# Mutating a minibinder against an AsnC family transcriptional regulator

The target was an AsnC family transcriptional regulator from Pseudomonadota.

Target sequence: MARSDLDRFDRRLLALVQRDAAQTADVLAGQVGLSPSAVQRRLKRLRETGVILSEIAVVDPLRVGKPNFFLAALEIERERPELIARLRQWLSAEEQIQQVYYVTGTADFVLVVVAPDVGAYDALMSRLMADNPNVRRFTTNVALGVGKRGLFVPIAD

Starting binder sequence: MKYTIEVRENEYGFLIVIVTDEDGNPVHYQAIKLDPDIETWEVEFYLPDKDGNLRLKTLKVKKQ

Predicted starting complex, target first:
């Protein structure tokens, strides 16, 4: 419990690495007022405890084939916890499903799906329908343009 | 601007509606699990008009 608490240095490091994870410990240390070894030790702990979930490269879709972004609102038939958990697990395992939100409102899940074309999207959604009989309906808005795709989380001081 | 609308029933009992533009880019995709008591559906989606404004379109589908 106490080891999961974030102090002001942890919060500052998290803000900096969310913007650029390739910064060296020396650069980060100068920015937060710690030694490079202290920065390395803190970042290791933040990764090991799962505060930092992953470190990934963000690729510009326009430079790698211009895939489509499909925004799907998914409705289920029965709101039983075991069926919801199974659907969440299925959705989480699919690489083309970039984001999954269990939401309030008329839809139950909102998905962000990346696929090269409608044929690939149709194939993925057909597998979803085949494997998840609790799905009743989904409606997909196709992004006409991508303005911003950020993962940054504001962190209170 | 011309759009293609594909409507089919898939093997899992869903009505599938796909809308694409002249270049084959997707505009809309919808799946509705079929109910034997329902014979008609209204499918709504937005299309840009000649001025770029999104206009609501309604497609009526009847099961034969």
């Amino acid at each position: 419990m106490a080891r999961s608490d974030l102090d002001r240095f942890d919060r500052r490091l998290l803000a900096l690495v969310q913007r650029d994870a390739a910064q060296t410990a020396d650069v980060l240390a100068g920015q937060v007022g710690l030694s490079p070894s202290a920065v390395q030790r803190r970042l290791k702990r933040l990764r090991e405890t799962g505060v930092i979930l992953s470190e990934i490269a963000v690729v510009d879709p326009l430079r790698v084939g211009k895939p489509n972004f499909f925004l799907a609102a998914l409705e289920i038939e029965r709101e039983r916890p075991e069926l919801i958990a199974r659907l969440r697990q299925w959705l989480s395992a699919e690489e083309q499903i970039q984001q999954v939100y269990y939401v309030t409102g008329t839809a139950d899940f909102v998905l962000v799906v990346v696929a090269p074309d409608v044929g690939a999207y149709d194939a993925l959604m057909s597998r979803l329908m085949a494997d998840n009989p609790n799905v009743r309906r989904f409606t997909t808005n196709v992004a006409l343009g991508v303005g911003k795709r950020g993962l940054f989380v504001p962190i209170a001081d | 601007m011309k759009y293609t609308i594909e409507v089919r029933e898939n093997e899992y009992g869903f009505l599938i509606v796909i809308v694409t533009d002249e270049d084959g880019n997707p505009v809309h995709y919808q799946a509705i699990k079929l109910d034997p008591d329902i014979e008609t559906w209204e499918v709504e989606f937005y299309l840009p008009d000649k001025d770029g404004n999104l206009r609501l379109k309604t497609l009526k589908v009847k099961k034969q």

All structures and outcomes here are computed predictions, and none was tested experimentally.

## Step 1: I16->R

The modeled complex suggested that I16->R, versus the starting binder, greatly loosened binding. On the binder's second strand, I16 had rested against target M129. Arginine kept that contact and formed a salt bridge with target D122, but binder R8 lost its own bridge to D122, suggesting competition. Binder Y29 and K33 also lost contact with target M125 and E77, respectively. The starting design remained the incumbent.

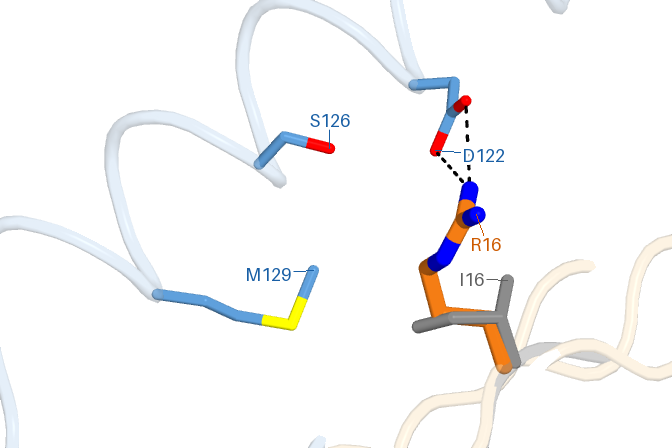
I16->R, with the old side chain gray, the new one orange, and target D122, S126 and M129 blue. Throughout, dashed lines are the polar contacts of just the one model drawn; the description keeps to bonds found in a majority of the models.

## Step 2: F14->Y

Swapped into the incumbent, F14->Y boosted predicted binding and was carried forward. The second-strand phenylalanine had touched target M129 and V135. Tyrosine stayed against M129 and traded the V135 packing for a hydrogen bond to that residue's backbone. Its hydroxyl probably helped by anchoring the ring beside a nonpolar patch.

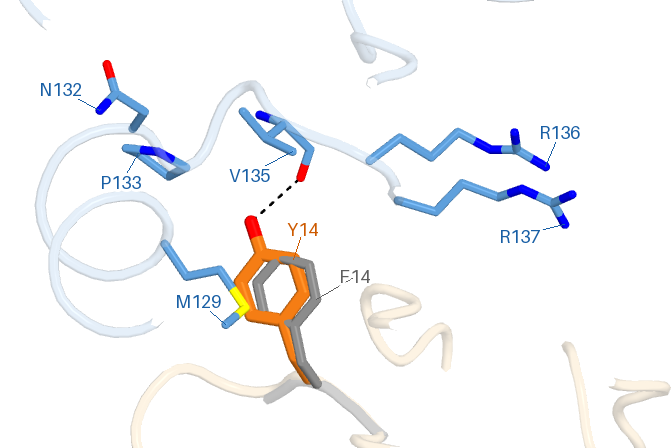
F14->Y beside target M129 and V135.

## Step 3: Y12->N

Binding-wise, the Y12->N variant was predicted to be about unchanged, so the incumbent stayed. The loop tyrosine had lain against target helix residues S126 and A130, while asparagine reached only A130. The ring's extra coverage apparently mattered little.

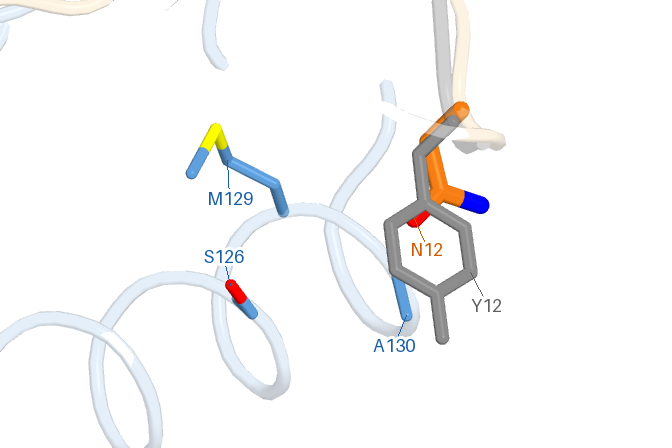
Y12->N near target S126 and A130.

## Step 4: I16->V/K33->V

Next came I16->V/K33->V, which hurt predicted binding and was dropped. Binder V16 still met target M129. On the binder's third strand, V33 retained lysine's packing and backbone pairing with target R136 but lost the hydrogen bond to the target's P133 backbone, which valine's side chain cannot donate. Either shortened side chain could have been responsible.

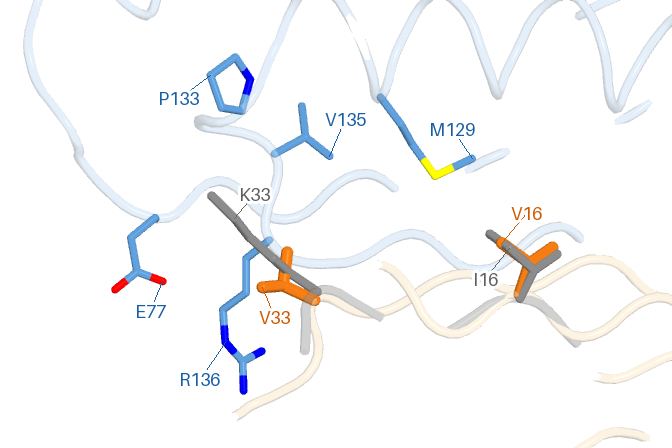
I16->V/K33->V with target M129, P133 and R136.

## Step 5: A31->G

With A31->G, predicted affinity worsened, and alanine stayed. This third-strand residue had paired with the backbone of target F138 while nestling against target M129 and F138. Glycine preserved only the pairing. Removing the methyl group probably left a gap and made the strand more flexible.

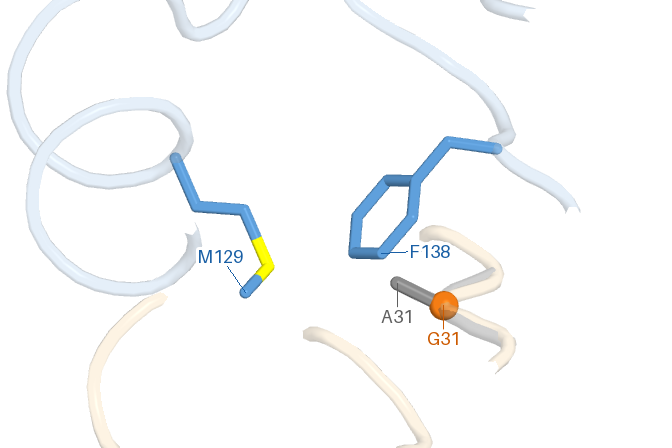
A31->G beside target M129 and F138.

## Step 6: V27->A/H28->F

The modeled complex indicated that V27->A/H28->F tightened binding, making this variant the incumbent. On the binder's third strand, position 27 only grazed target V142 before and after. Position 28 exchanged a hydrogen bond to the target's T140 backbone for packing against target T139. A nonpolar ring may suit that threonine's methyl group, though neither mutation was tried alone.

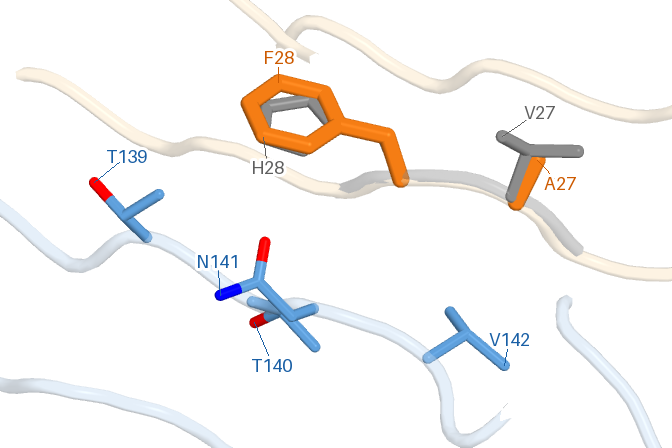
V27->A/H28->F along target T139, T140 and V142.

## Step 7: A31->T

Introduced into the incumbent, A31->T severely impaired predicted binding and was rejected. No reliable placement of the binder emerged, leaving threonine's contacts unknown. Its branched side chain may not have fitted where alanine met target M129 and F138.

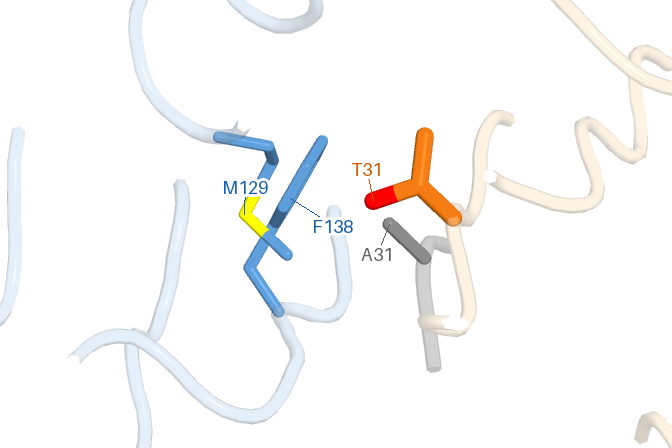
A31->T with target M129 and F138.

## Step 8: R8->K/Y14->W

In modeled binding, the R8->K/Y14->W variant was impaired, and the incumbent stood. On the binder's first strand, lysine preserved the salt bridge with target D122. Tryptophan spread across target M129 and V135 through F138 but lacked tyrosine's hydrogen bond. Binder Y29 also lost a hydrogen bond to target T140, and binder A31 lost touch with M129. The larger ring may have displaced its neighbors, although lysine could share the blame.

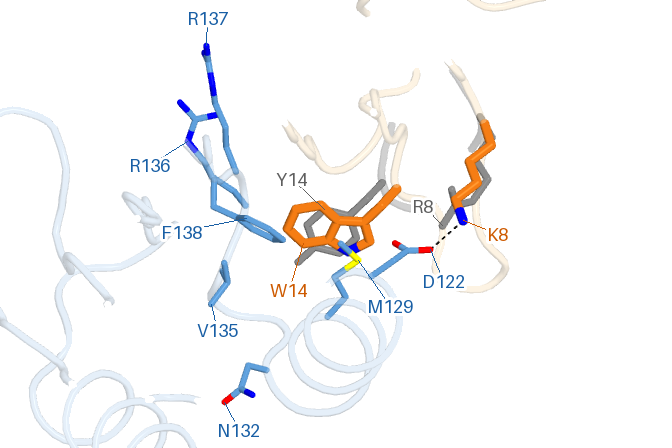
R8->K/Y14->W with target D122, M129, V135 and F138.

## Step 9: N10->S/A31->L

The next pair was N10->S/A31->L. It badly hurt predicted binding and was discarded. First-strand N10 had only brushed target M129, whereas binder A31 had sat against target M129 and F138. The variant could not be positioned with confidence. Crowding by leucine would agree with the threonine result, but serine's effect was not isolated.

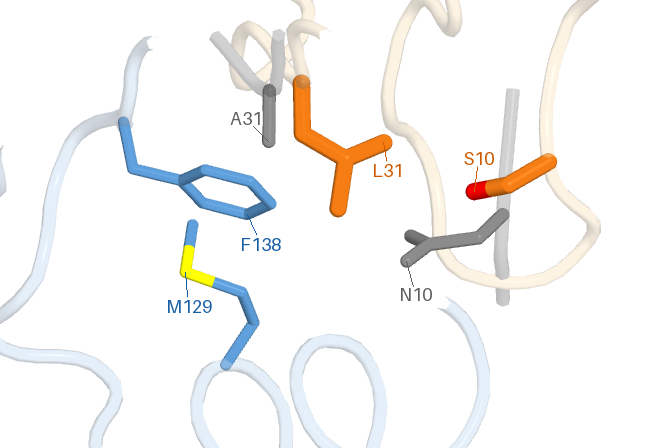
N10->S/A31->L near target M129 and F138.

## Step 10: Y12->W/A27->E

For Y12->W/A27->E, computed affinity fell, and neither mutation was kept. The incumbent's Y12 touched only target A130, and tryptophan added target S126. Glutamate skimmed target V142, as alanine had, and also L144. A charge beside these nonpolar residues may have been costly, but the contacts offered no clear explanation.

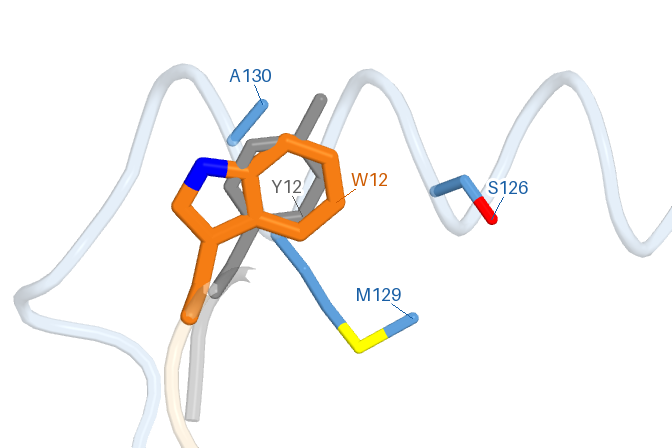
Y12->W beside target S126 and A130.

## Step 11: F28->A/Q30->L

The model suggested that F28->A/Q30->L bound far more loosely than the incumbent, which stayed. Both third-strand residues had engaged target T139, F28 through packing and Q30 through a hydrogen bond. Alanine scarcely reached the target, and leucine offered T139 only nonpolar contact, which apparently could not replace the ring and hydrogen bond together.

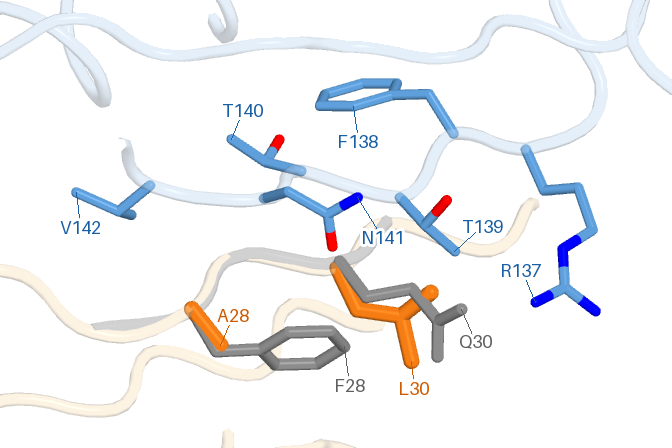
F28->A/Q30->L along target T139, T140 and V142.

## Step 12: Y14->M/T20->I

Placed in the incumbent, Y14->M/T20->I sharply weakened predicted binding and was dropped. Methionine kept contact with target M129 but lost the hydrogen bond to target V135. Farther along the second strand, isoleucine settled against target V118, which threonine had hardly reached. Losing tyrosine's ring and hydroxyl plausibly outweighed that gain, though isoleucine might itself have been unfavorable.

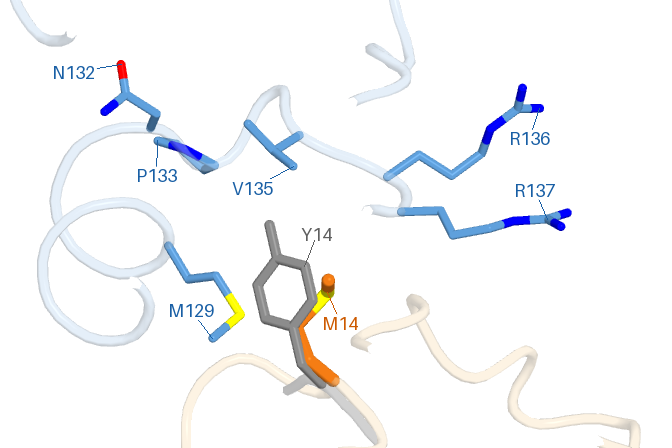
Y14->M near target M129 and V135.

## Step 13: A27->Y/K60->I

Binding-wise, the A27->Y/K60->I variant was predicted to be improved, and it became the incumbent. Where alanine had only grazed target V142, tyrosine lay against target L144, and binder Y12 regained target S126. Position 60, on the binder's fifth strand, made no lasting target contact in either form. Covering the nonpolar L144 seemed the likelier explanation, but the mutations were not separated.

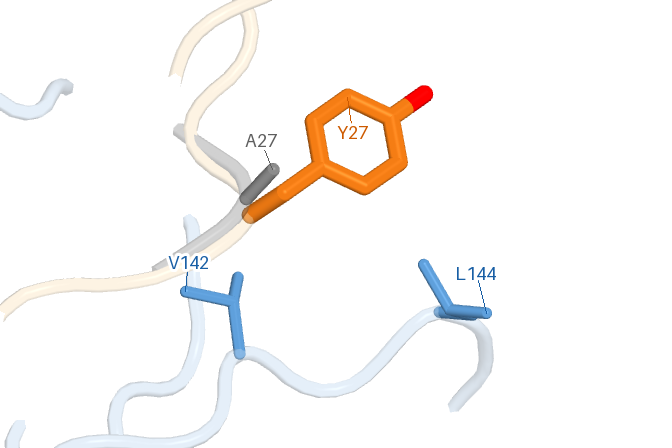
A27->Y beside target V142 and L144.

## Step 14: Y14->V/P26->N

Then came Y14->V/P26->N, which greatly hurt predicted binding and was rejected. The binder's loop residue P26 had nestled among target N68, F70, V118 and V142. No dependable complex emerged for the variant. Polar asparagine probably suited that largely hydrophobic patch poorly, while valine could not supply tyrosine's hydrogen bond to target V135.

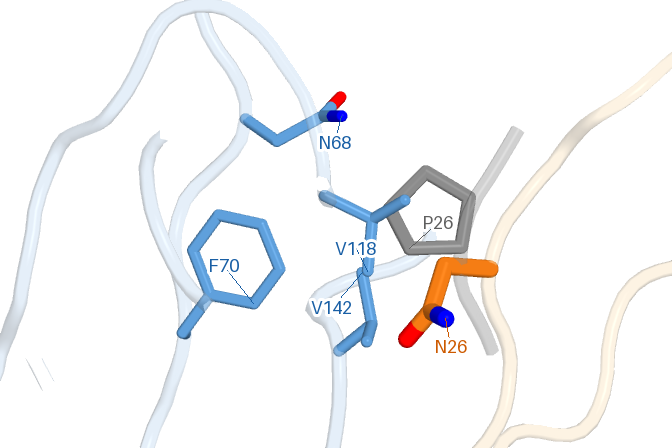
P26->N among target N68, F70, V118 and V142.

## Step 15: A31->S

With A31->S, expected affinity worsened, so alanine remained. Serine kept both the packing against target M129 and F138 and the backbone pairing, so its contacts did not explain the decline. Burying a hydroxyl in nonpolar surroundings may have carried a penalty.

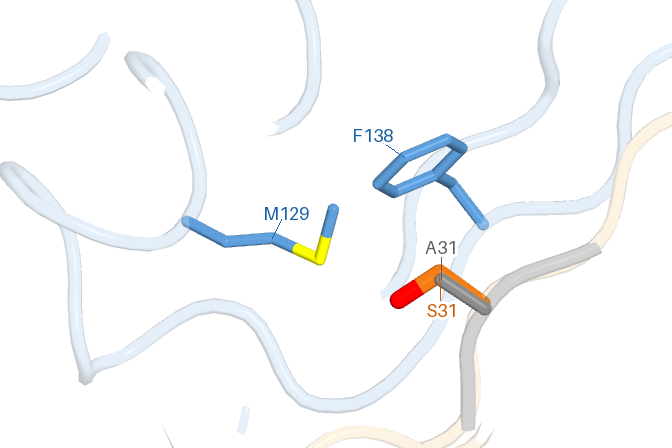
A31->S beside target M129 and F138.

## Step 16: I16->E/K33->V

Modeling suggested that I16->E/K33->V greatly loosened binding, and the incumbent was retained. The variant had no trustworthy bound arrangement. Because K33->V had also appeared in the milder loss of step 4, suspicion fell on glutamate, although the incumbent had since changed. It replaced a hydrophobic partner of target M129 with a negative charge that target D122 might repel.

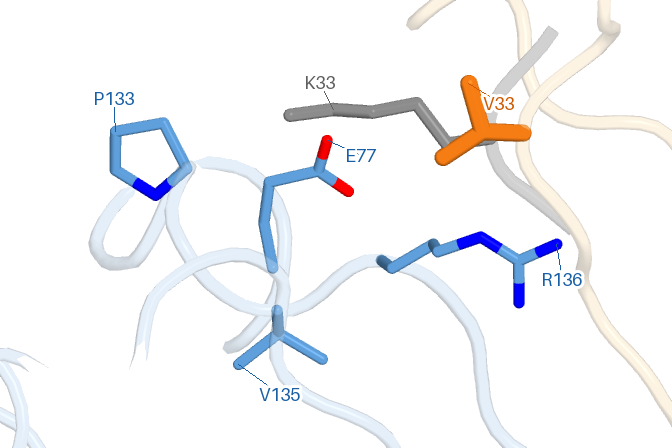
K33->V near target E77, P133 and R136.

## Step 17: Y12->E/Y14->I

Swapped into the incumbent, Y12->E/Y14->I strongly impaired computed binding and was discarded. Glutamate lost target S126 and barely reached target A130. Isoleucine met target M129 without bonding to target V135, and binder I16 and A31 both lost their M129 contact. Disruption of this hydrophobic cluster probably contributed, though neither mutation could be singled out.

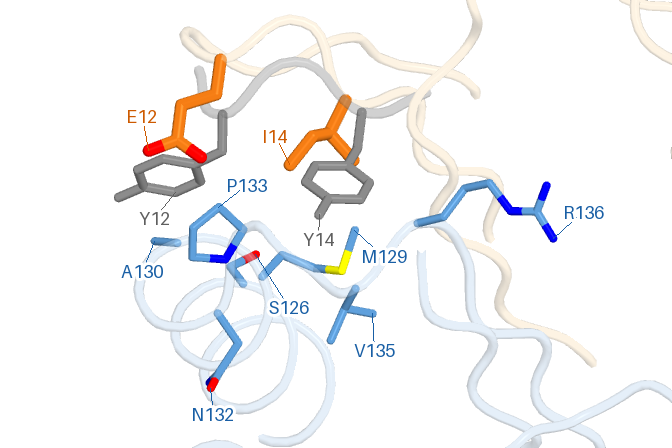
Y12->E/Y14->I with target S126, M129, A130 and V135.

## Step 18: P26->A/I32->V

In predicted binding, the P26->A/I32->V variant was weaker, and the incumbent stayed. Alanine retained target V118 but gave up proline's contacts with target N68, F70 and V142. Third-strand V32 still leaned on target R137, as isoleucine had, making the loss of proline the likelier cause.

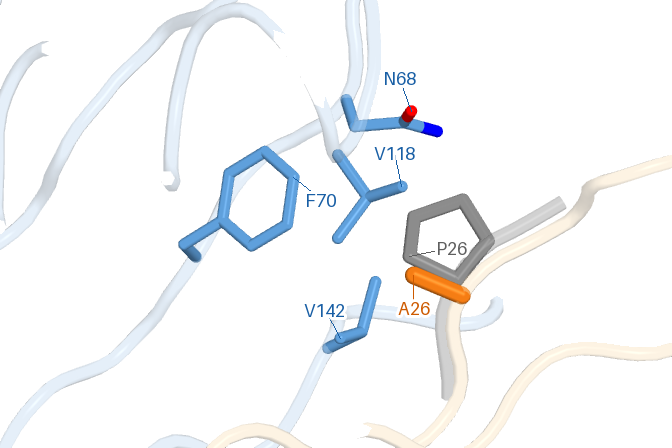
P26->A among target N68, F70, V118 and V142.

## The final design: F14->Y/V27->Y/H28->F/K60->I

The best design came from step 13 and was predicted to bind far better than the start, with a confidently modeled interface.

Final sequence: MKYTIEVRENEYGYLIVIVTDEDGNPYFYQAIKLDPDIETWEVEFYLPDKDGNLRLKTLIVKKQ

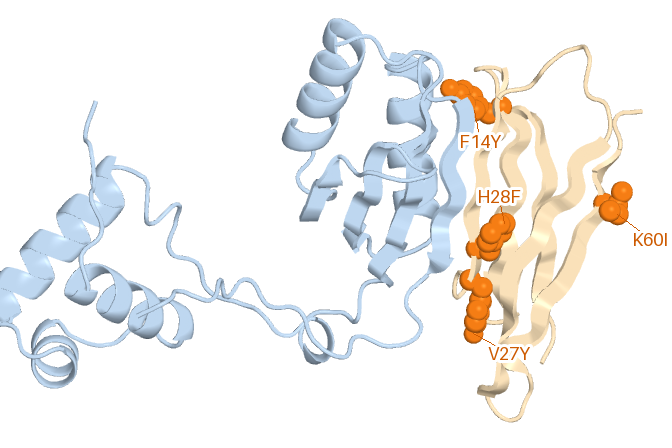
The final complex, with the target pale blue, the binder pale orange and the side chains that differ from the start as orange spheres.

## What this target wants from a binder

The predictions favored a binder strand pairing its backbone, through Y29, A31 and K33, with target T140, F138 and R136. Around target M129, they preferred small, nonpolar alanine at binder position 31, hydrophobic isoleucine at 16, and tyrosine at 14, whose hydroxyl could reach the target's V135 backbone.

Paired mutations gave less direct support for binder P26 in its hydrophobic patch, aromatic rings at 27 and 28, and hydrogen-bonding side chains at 30 and 33. Binder R8 kept its salt bridge with target D122, while binder position 12 tolerated asparagine.

The predictions argued against charge at binder position 16, against replacing Y14, and against anything larger, smaller or more polar than alanine at 31. Added contacts were no guarantee of improvement, particularly when existing hydrogen bonds or packing were lost in exchange.